# Fitting a helical minibinder to a CinA domain

Our target was a CinA C-terminal domain-containing protein from Lactobacillales, possibly just one domain of it, and we started from a 93-residue minibinder.

The target sequence: MTLEETLVNELLSRHITITAAESLTAGEFQSTLGNVPGVSEVFEGGFVTYSNQVKEQLLQIPSEVIDENGVVSEPTAIWMANQARSIMNKDLGVSFTGVAGPDTLEGDPAGTVWIGIAYGTQYTYAKQFHFTGDRNQIRAAAVKAGLEMALDMIHRY

The starting design: NPPNPRDLEGETPEERQERLMDGIEGNIRDTRYEIEVIRRAIRKLEENRRNNPGMSEEDRRRDEELMRKYRRMLEQLLEKLRALEARLEELAQ

Folding the sequences together gives this model.
Amino acid sequence: MTLEETLVNELLSRHITITAAESLTAGEFQSTLGNVPGVSEVFEGGFVTYSNQVKEQLLQIPSEVIDENGVVSEPTAIWMANQARSIMNKDLGVSFTGVAGPDTLEGDPAGTVWIGIAYGTQYTYAKQFHFTGDRNQIRAAAVKAGLEMALDMIHRY
Amino acid sequence: NPPNPRDLEGETPEERQERLMDGIEGNIRDTRYEIEVIRRAIRKLEENRRNNPGMSEEDRRRDEELMRKYRRMLEQLLEKLRALEARLEELAQ
């Protein structure tokens, strides 16, 4: 059973809804959820916010967050997850911001990724990863980590 | 909001309490930062209105919409903070 099948089956059985805000992963996390039959019961959509401006416009993140912390950062990932969850009115929000490469960004090398997760209003955190590989491998690794973090969150809380 | 937190395998009651309290304390810290950011953003919009009486109608309308959204976000964050503080107090008993 795939990781996304495991997650979606848990979400369905527990009636937990999910959304996401994706930067570097460019929709791959949400597409991966979409592979699972029945996912529409818990997943209605989300965001692909590839630029700073789109994060500010669609997720209503104050520019100060990105200006002060950088776009690839713990606070930005937390804001993205919280805002996606709140705007979509879902239980769980997952966010992805990082450097797919090959170039660096904000002094961070390719493979630097922050993944945020918000479960309701009580449980929110972000985690930093340092993935290796080419652009597509980094994005795929980030998606896998996001699925693992979501499953861990609902198992712990 | 999520249901009651689950026990972890092999976790003592003291370890569970510490884990849950640490999580809530981290979220309180993050929520307080979020409140600080929103208050600064609101203050900036208020200053812009006061300092730019010749602001275009389009710019003024955009700022008013942002102000309403930020005030709503601030209210939600303050409510979230109160709930987190209450939850932390509950866990500490």
């Amino acid at each position: 059973m795939t990781l996304e099948e495991t997650l979606v089956n848990e979400l369905l059985s527990r009636h937990i809804t999910i959304t996401a805000a994706e930067s570097l992963t460019a929709g791959e996390f949400q597409s991966t959820l979409g592979n699972v039959p029945g996912v529409s019961e818990v997943f209605e959509g989300g965001f692909v916010t590839y630029s700073n401006q789109v994060k500010e416009q669609l997720l209503q993140i104050p520019s100060e967050v990105i200006d002060e912390n950088g776009v690839v950062s713990e606070p930005t990932a937390i804001w993205m997850a919280n805002q996606a969850r709140s705007i979509m009115n879902k239980d769980l929000g997952v966010s992805f911001t990082g450097v797919a490469g090959p170039d660096t960004l904000e002094g961070d090398p390719a493979g630097t990724v922050w993944i945020g997760i918000a479960y309701g209003t009580q449980y929110t955190y972000a985690k930093q990863f340092h993935f290796t590989g080419d652009r597509n491998q980094i994005r795929a690794a980030a998606v896998k980590a996001g699925l693992e973090m979501a499953l861990d969150m609902i198992h712990r809380y | 909001n999520p249901p009651n937190p689950r026990d972890l395998e092999g976790e003592t009651p003291e370890e569970r309490q510490e884990r849950l309290m640490d999580g809530i304390e981290g979220n309180i810290r993050d929520t307080r930062y979020e409140i600080e950011v929103i208050r600064r953003a609101i203050r900036k919009l208020e200053e812009n209105r006061r300092n730019n009486p010749g602001m275009s109608e389009e710019d003024r309308r955009r700022d008013e919409e942002l102000m309403r959204k930020y005030r709503r976000m601030l209210e939600q964050l303050l409510e979230k903070l109160r709930a987190l503080e209450a939850r932390l107090e509950e866990l500490a008993q």

The binder lay against the target with two helices and an N-terminal loop. On its first helix, N27 hydrogen-bonded to the backbone of the target's Q122, Y33 hydrogen-bonded to E68 and N69, E34 and V37 rested on W79, and R40 formed a salt bridge with E68. On its second, K69, Y70, K80 and L84 met the target's Q60, P62, T121 and Q122, respectively. The loop reached toward the target's C-terminus.

All structures and binding effects here were computed, not measured, and may be mistaken. Each trial was compared with the best design up to that point, which I'll call the working design.

## 1. K69N/Y70T

It would seem that K69N/Y70T left predicted affinity far lower. These second-helix residues had rested on the target's loop residues Q60 and P62, and the variant could not be placed reliably. Shorter side chains may have fallen short of that loop, though we can't separate the two substitutions.

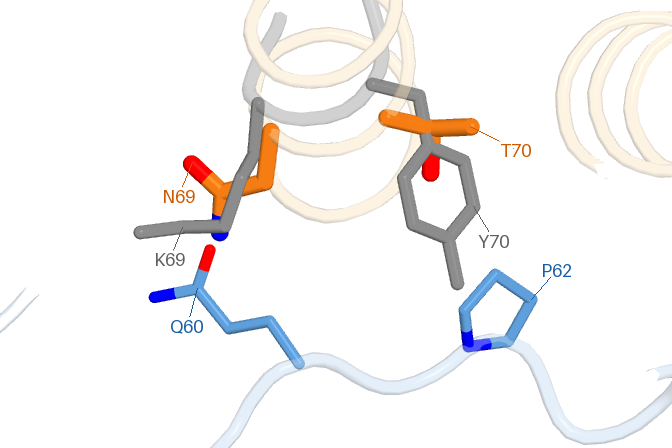
K69N/Y70T beside the target's Q60 and P62, with old side chains in gray, new ones in orange and target residues in blue. The close-ups each come from a single predicted structure, whose polar contacts are dashed; some don't hold up in repeat predictions, and the text doesn't count them.

## 2. K80R/L84F

With K80R/L84F introduced, predicted affinity fell steeply. Farther along the second helix, K80 had leaned on the target's T121 and L84 on Q122. Both replacements were bulkier and may have crowded that edge, but no dependable pose emerged to show it.

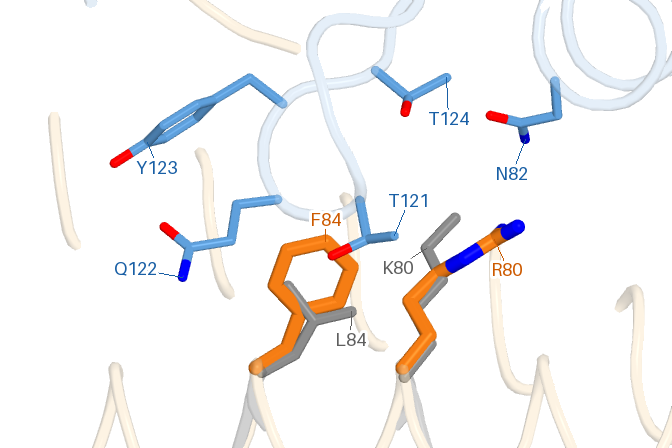
K80R/L84F, laid onto the earlier pose, near the target's T121, Q122 and Y123.

## 3. I24W/Y33D

For I24W/Y33D, the prediction was a severe impairment, with no convincing binding mode. On the first helix, I24 had only grazed the target's Q122 and Y123, while Y33 had hydrogen-bonded to E68 and N69. Tryptophan may have been too large, or aspartate too short and repelled by E68.

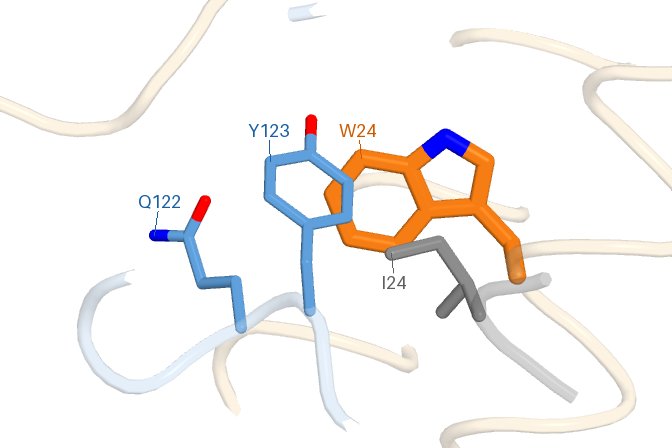
I24W beside the target's Q122 and Y123.

## 4. R19P

The R19P variant was predicted to associate about as readily as the working design. Proline removed a first-helix positive charge near the target's R156 and made no lasting contact itself. The pose shifted: the binder's N27 lost its backbone hydrogen bond, while its L66, M73 and K80 gained packing on Q60, Q83 and Q122. Perhaps these changes cancelled out, and we kept R19.

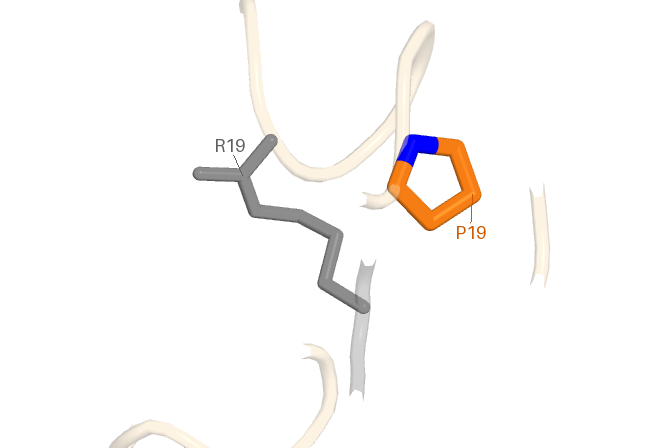
R19P, with the old binder laid onto the new pose and no target residue close enough to draw.

## 5. E34L/M73R

E34L/M73R appeared to leave computed affinity much lower, and the pose became uncertain. The binder's E34 had lain against the target's W79, which M73 brushed from the second helix, along with Q60 and Q83. Losing a polar group at 34 or pushing a charge in at 73 could each have been responsible.

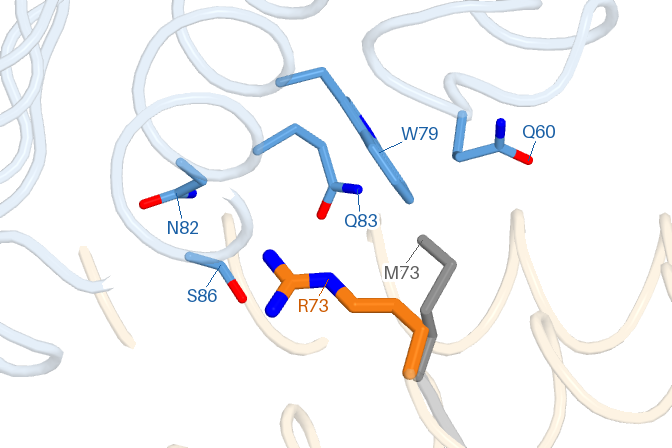
M73R, laid onto the earlier pose, near the target's Q60, W79 and Q83.

## 6. P5L/L66N

Once P5L/L66N was in place, predicted affinity fell. The binder's loop residue P5 had packed on the target's Y157, and leucine lost that contact. Position 66, on the second helix, had no persistent partner before or after. The pose shifted and gained contacts with the target's R156, Q122 and P62, so the contacts don't readily explain the decline.

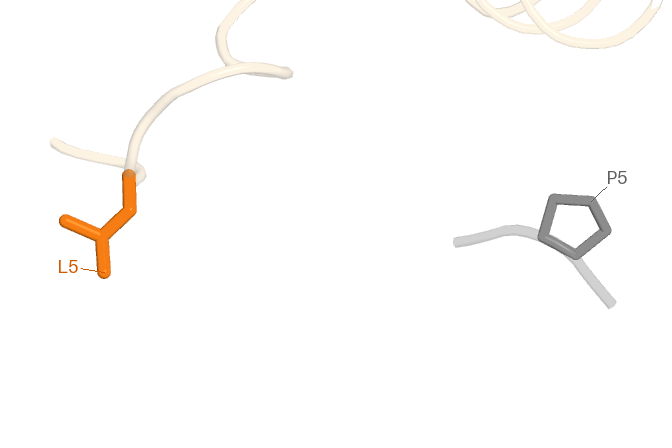
P5L, with the old binder laid onto the new pose and no target residue within drawing range.

## 7. K80L

K80L came out as a probable, and large, impairment of binding. This time the lysine resting on the target's T121 was changed alone, and that sufficed to lose a credible pose. My inference is that a branched, wholly nonpolar side chain suited these polar surroundings poorly. The starting design remained our working design.

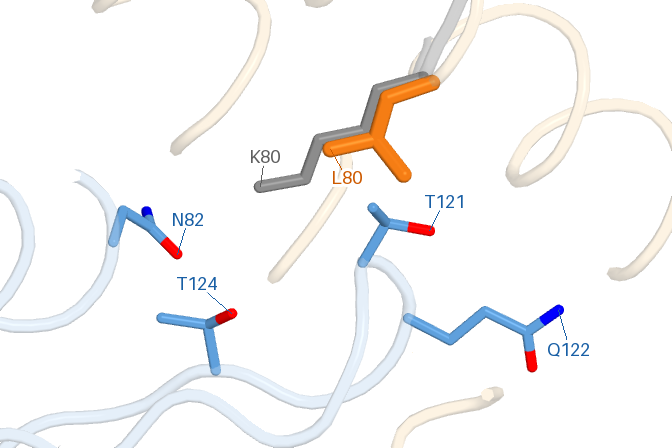
K80L, laid onto the earlier pose, near the target's N82, T121, Q122 and T124.

## 8. D30I

The D30I variant was predicted to associate far more readily. Aspartate, in the middle of the first helix, had scarcely reached the target's I78. Isoleucine packed on both I78 and T124, and the binder's nearby N27 gained packing on Q122. A hydrophobic side chain probably suited this spot because it could cover nonpolar surface without the cost of stripping water from a charge. This became the working design.

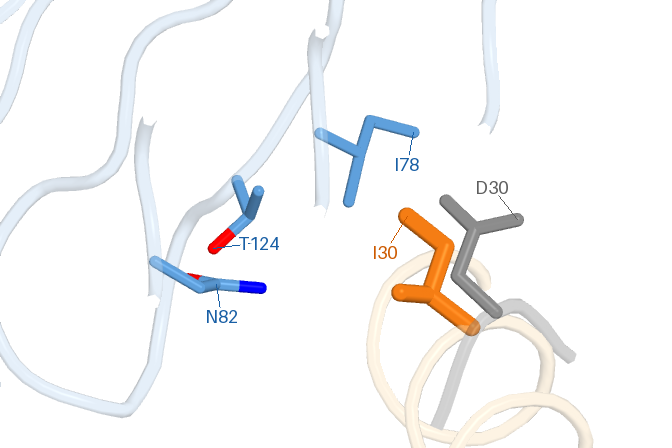
D30I among the target's I78, N82 and T124.

## 9. N4T/A41D

It would seem that N4T/A41D left predicted affinity far lower, with no trustworthy pose. The binder's loop residue N4 had no regular partner, whereas A41, on the first helix, just touched the target's P62 and E64. I suspect the new acid beside E64, although it wasn't tested alone.

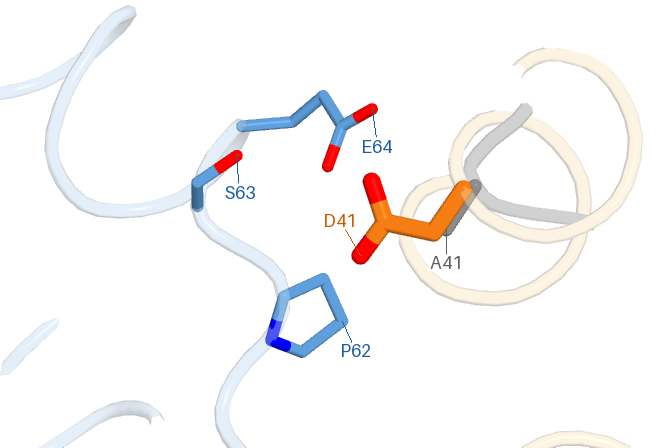
A41D, laid onto the earlier pose, beside the target's P62, S63 and E64.

## 10. R40Q/M73D

With R40Q/M73D introduced, computed affinity dropped sharply and the binder had no settled position. Glutamine could not reproduce R40's salt bridge with the target's E68. Aspartate put a charge where M73 had, in this working design, packed on the target's W79. Either could account for the result.

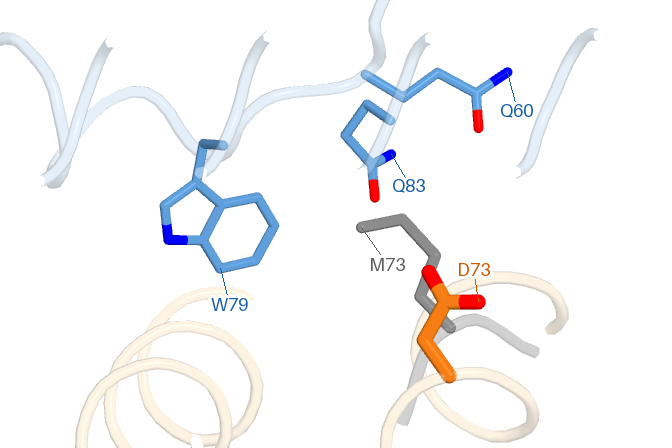
M73D near the target's Q60, W79 and Q83.

## 11. V37L/K69L

V37L/K69L registered as a probable improvement in binding. On the first helix, V37 had packed on the target's P62 and W79, and the longer leucine reached V65 instead. The binder's K69 no longer had a steady partner, but L69 settled on Q60. Its I38 and N27 also gained packing, on P62 and T124. A better nonpolar fit seems plausible, with neither leucine taking sole credit, and we carried both forward.

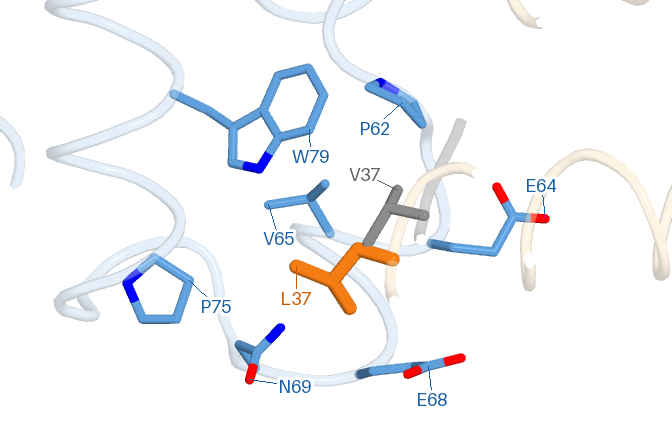
V37L near the target's P62, V65 and W79.

## 12. G26R/I38L

The G26R/I38L variant was expected to associate more readily than the working design. On the first helix, glycine had offered no stable contact, while arginine lay along the target's Y125 and hydrogen-bonded to Y157. Meanwhile, L38 touched P62 only lightly where isoleucine had packed, and the binder's N27 lost its packing on T124. Arginine's long stem and polar tip make it the likelier contributor, though that wasn't isolated. Both substitutions joined the working design.

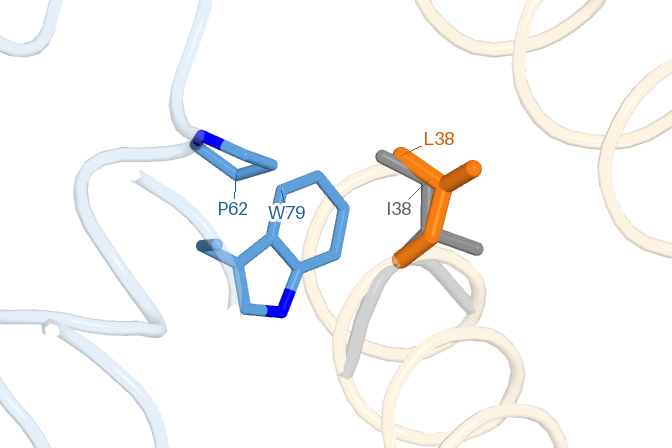
I38L near the target's P62 and W79.

## 13. P5L/E34Q

P5L/E34Q seemed to leave predicted affinity lower. The binder's P5 now packed on the target's D152, and leucine gave that up. Glutamine at 34 kept the packing on W79 but lost glutamate's hydrogen bond to the target's N82. A carboxylate may be the better acceptor there, although the loop change clouds the comparison.

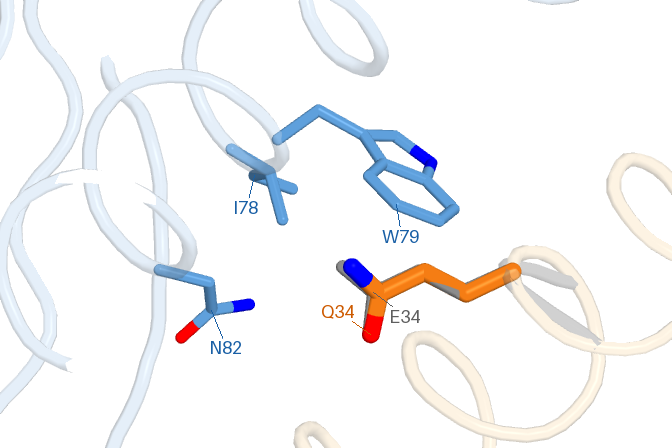
E34Q beside the target's I78, W79 and N82.

## 14. P5L/N48E

With P5L/N48E introduced, predicted affinity held steady. Here L5 packed on the target's H155 in place of D152, and first-helix position 48 had no steady contact either way. The binder's K44 gained a salt bridge with E64, while its N27 lost a hydrogen bond to T124. So P5L was not always costly, which hints that its partners mattered in the earlier declines. We did not adopt this pair.

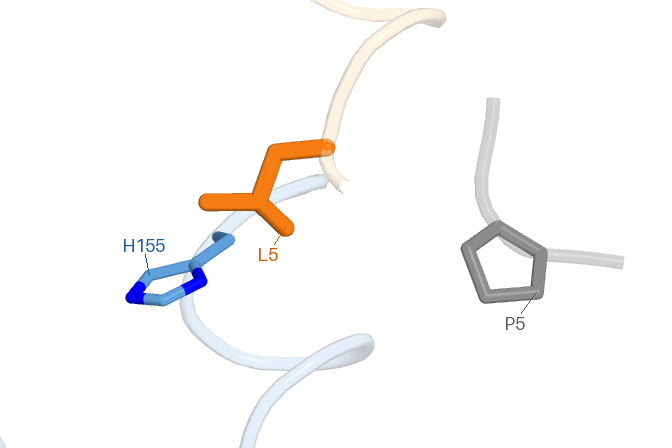
P5L near the target's H155, with the old binder laid onto the new pose.

## 15. R6E

For R6E, the predicted effect on binding was a wash. This loop arginine had started out near the target's R14, H155 and R156, but had no lasting contact in the working design, and glutamate made none either. The charge reversal presumably lay too far away to matter, and R6 stayed.

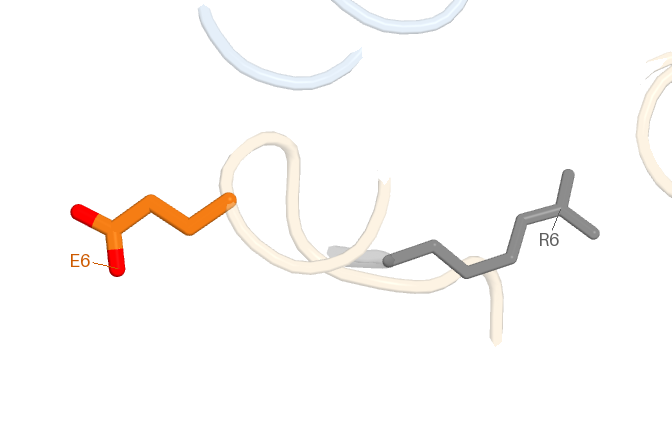
R6E, with the old binder laid onto the new pose and no target residue near enough to show.

## 16. K80Q

The K80Q variant was predicted to associate about as readily as the working design. Glutamine packed on the target's T121 as lysine had, though the binder's N27 lost its hydrogen bond to T124. Set beside K80L, this suggests that a flexible side chain with a polar tip mattered more than charge, bearing in mind that the two were tried in different designs. We kept lysine.

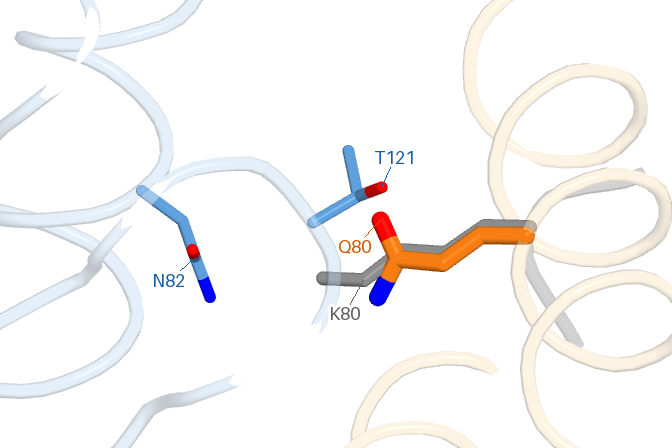
K80Q beside the target's N82 and T121.

## What this target wanted

The best design came from trial 12 and carried G26R/D30I/V37L/I38L/K69L. Its interface was modelled with confidence, and it was predicted to bind far better than the start.

The final sequence: NPPNPRDLEGETPEERQERLMDGIERNIRITRYEIELLRRAIRKLEENRRNNPGMSEEDRRRDEELMRLYRRMLEQLLEKLRALEARLEELAQ

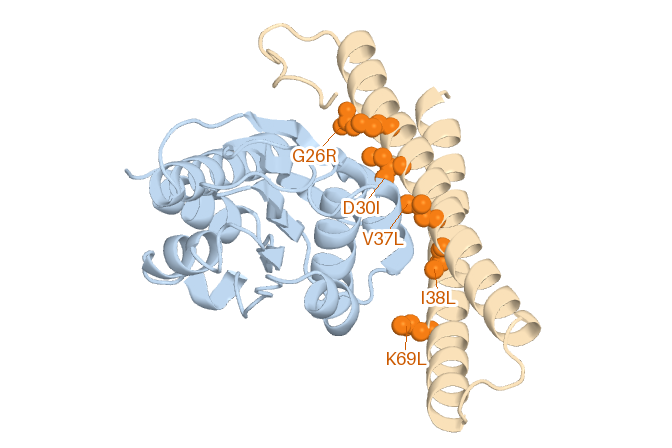
The final complex, with the target in pale blue, the binder in pale orange and side chains that differ from the start as orange spheres.

Above all, the predictions favored a hydrophobic side chain at binder position 30, against the target's I78, the only gain traced to a single substitution. They also favored the paired leucines at 37 and 69, on V65 and Q60. Alongside these, the binder's Y70 covered P62 and its M73 covered W79.

Around that packing, the favored design placed polar groups with specific partners. The binder's R26 reached the target's Y125 and Y157, N27 hydrogen-bonded to T121, Q122 and T124, Y33 to N69, and E34 to N82, while R40 paired with E68. Position 80 accepted lysine or glutamine, and positions 6 and 19 each tolerated a drastic change.

The predictions argued most directly against leucine at 80. More tentatively, since these substitutions came in pairs, they disfavored a charge at 73, acids at 33 and 41 near the target's glutamates, shorter side chains at 69 and 70, extra bulk at 24, 80 and 84, and giving up E34 or R40.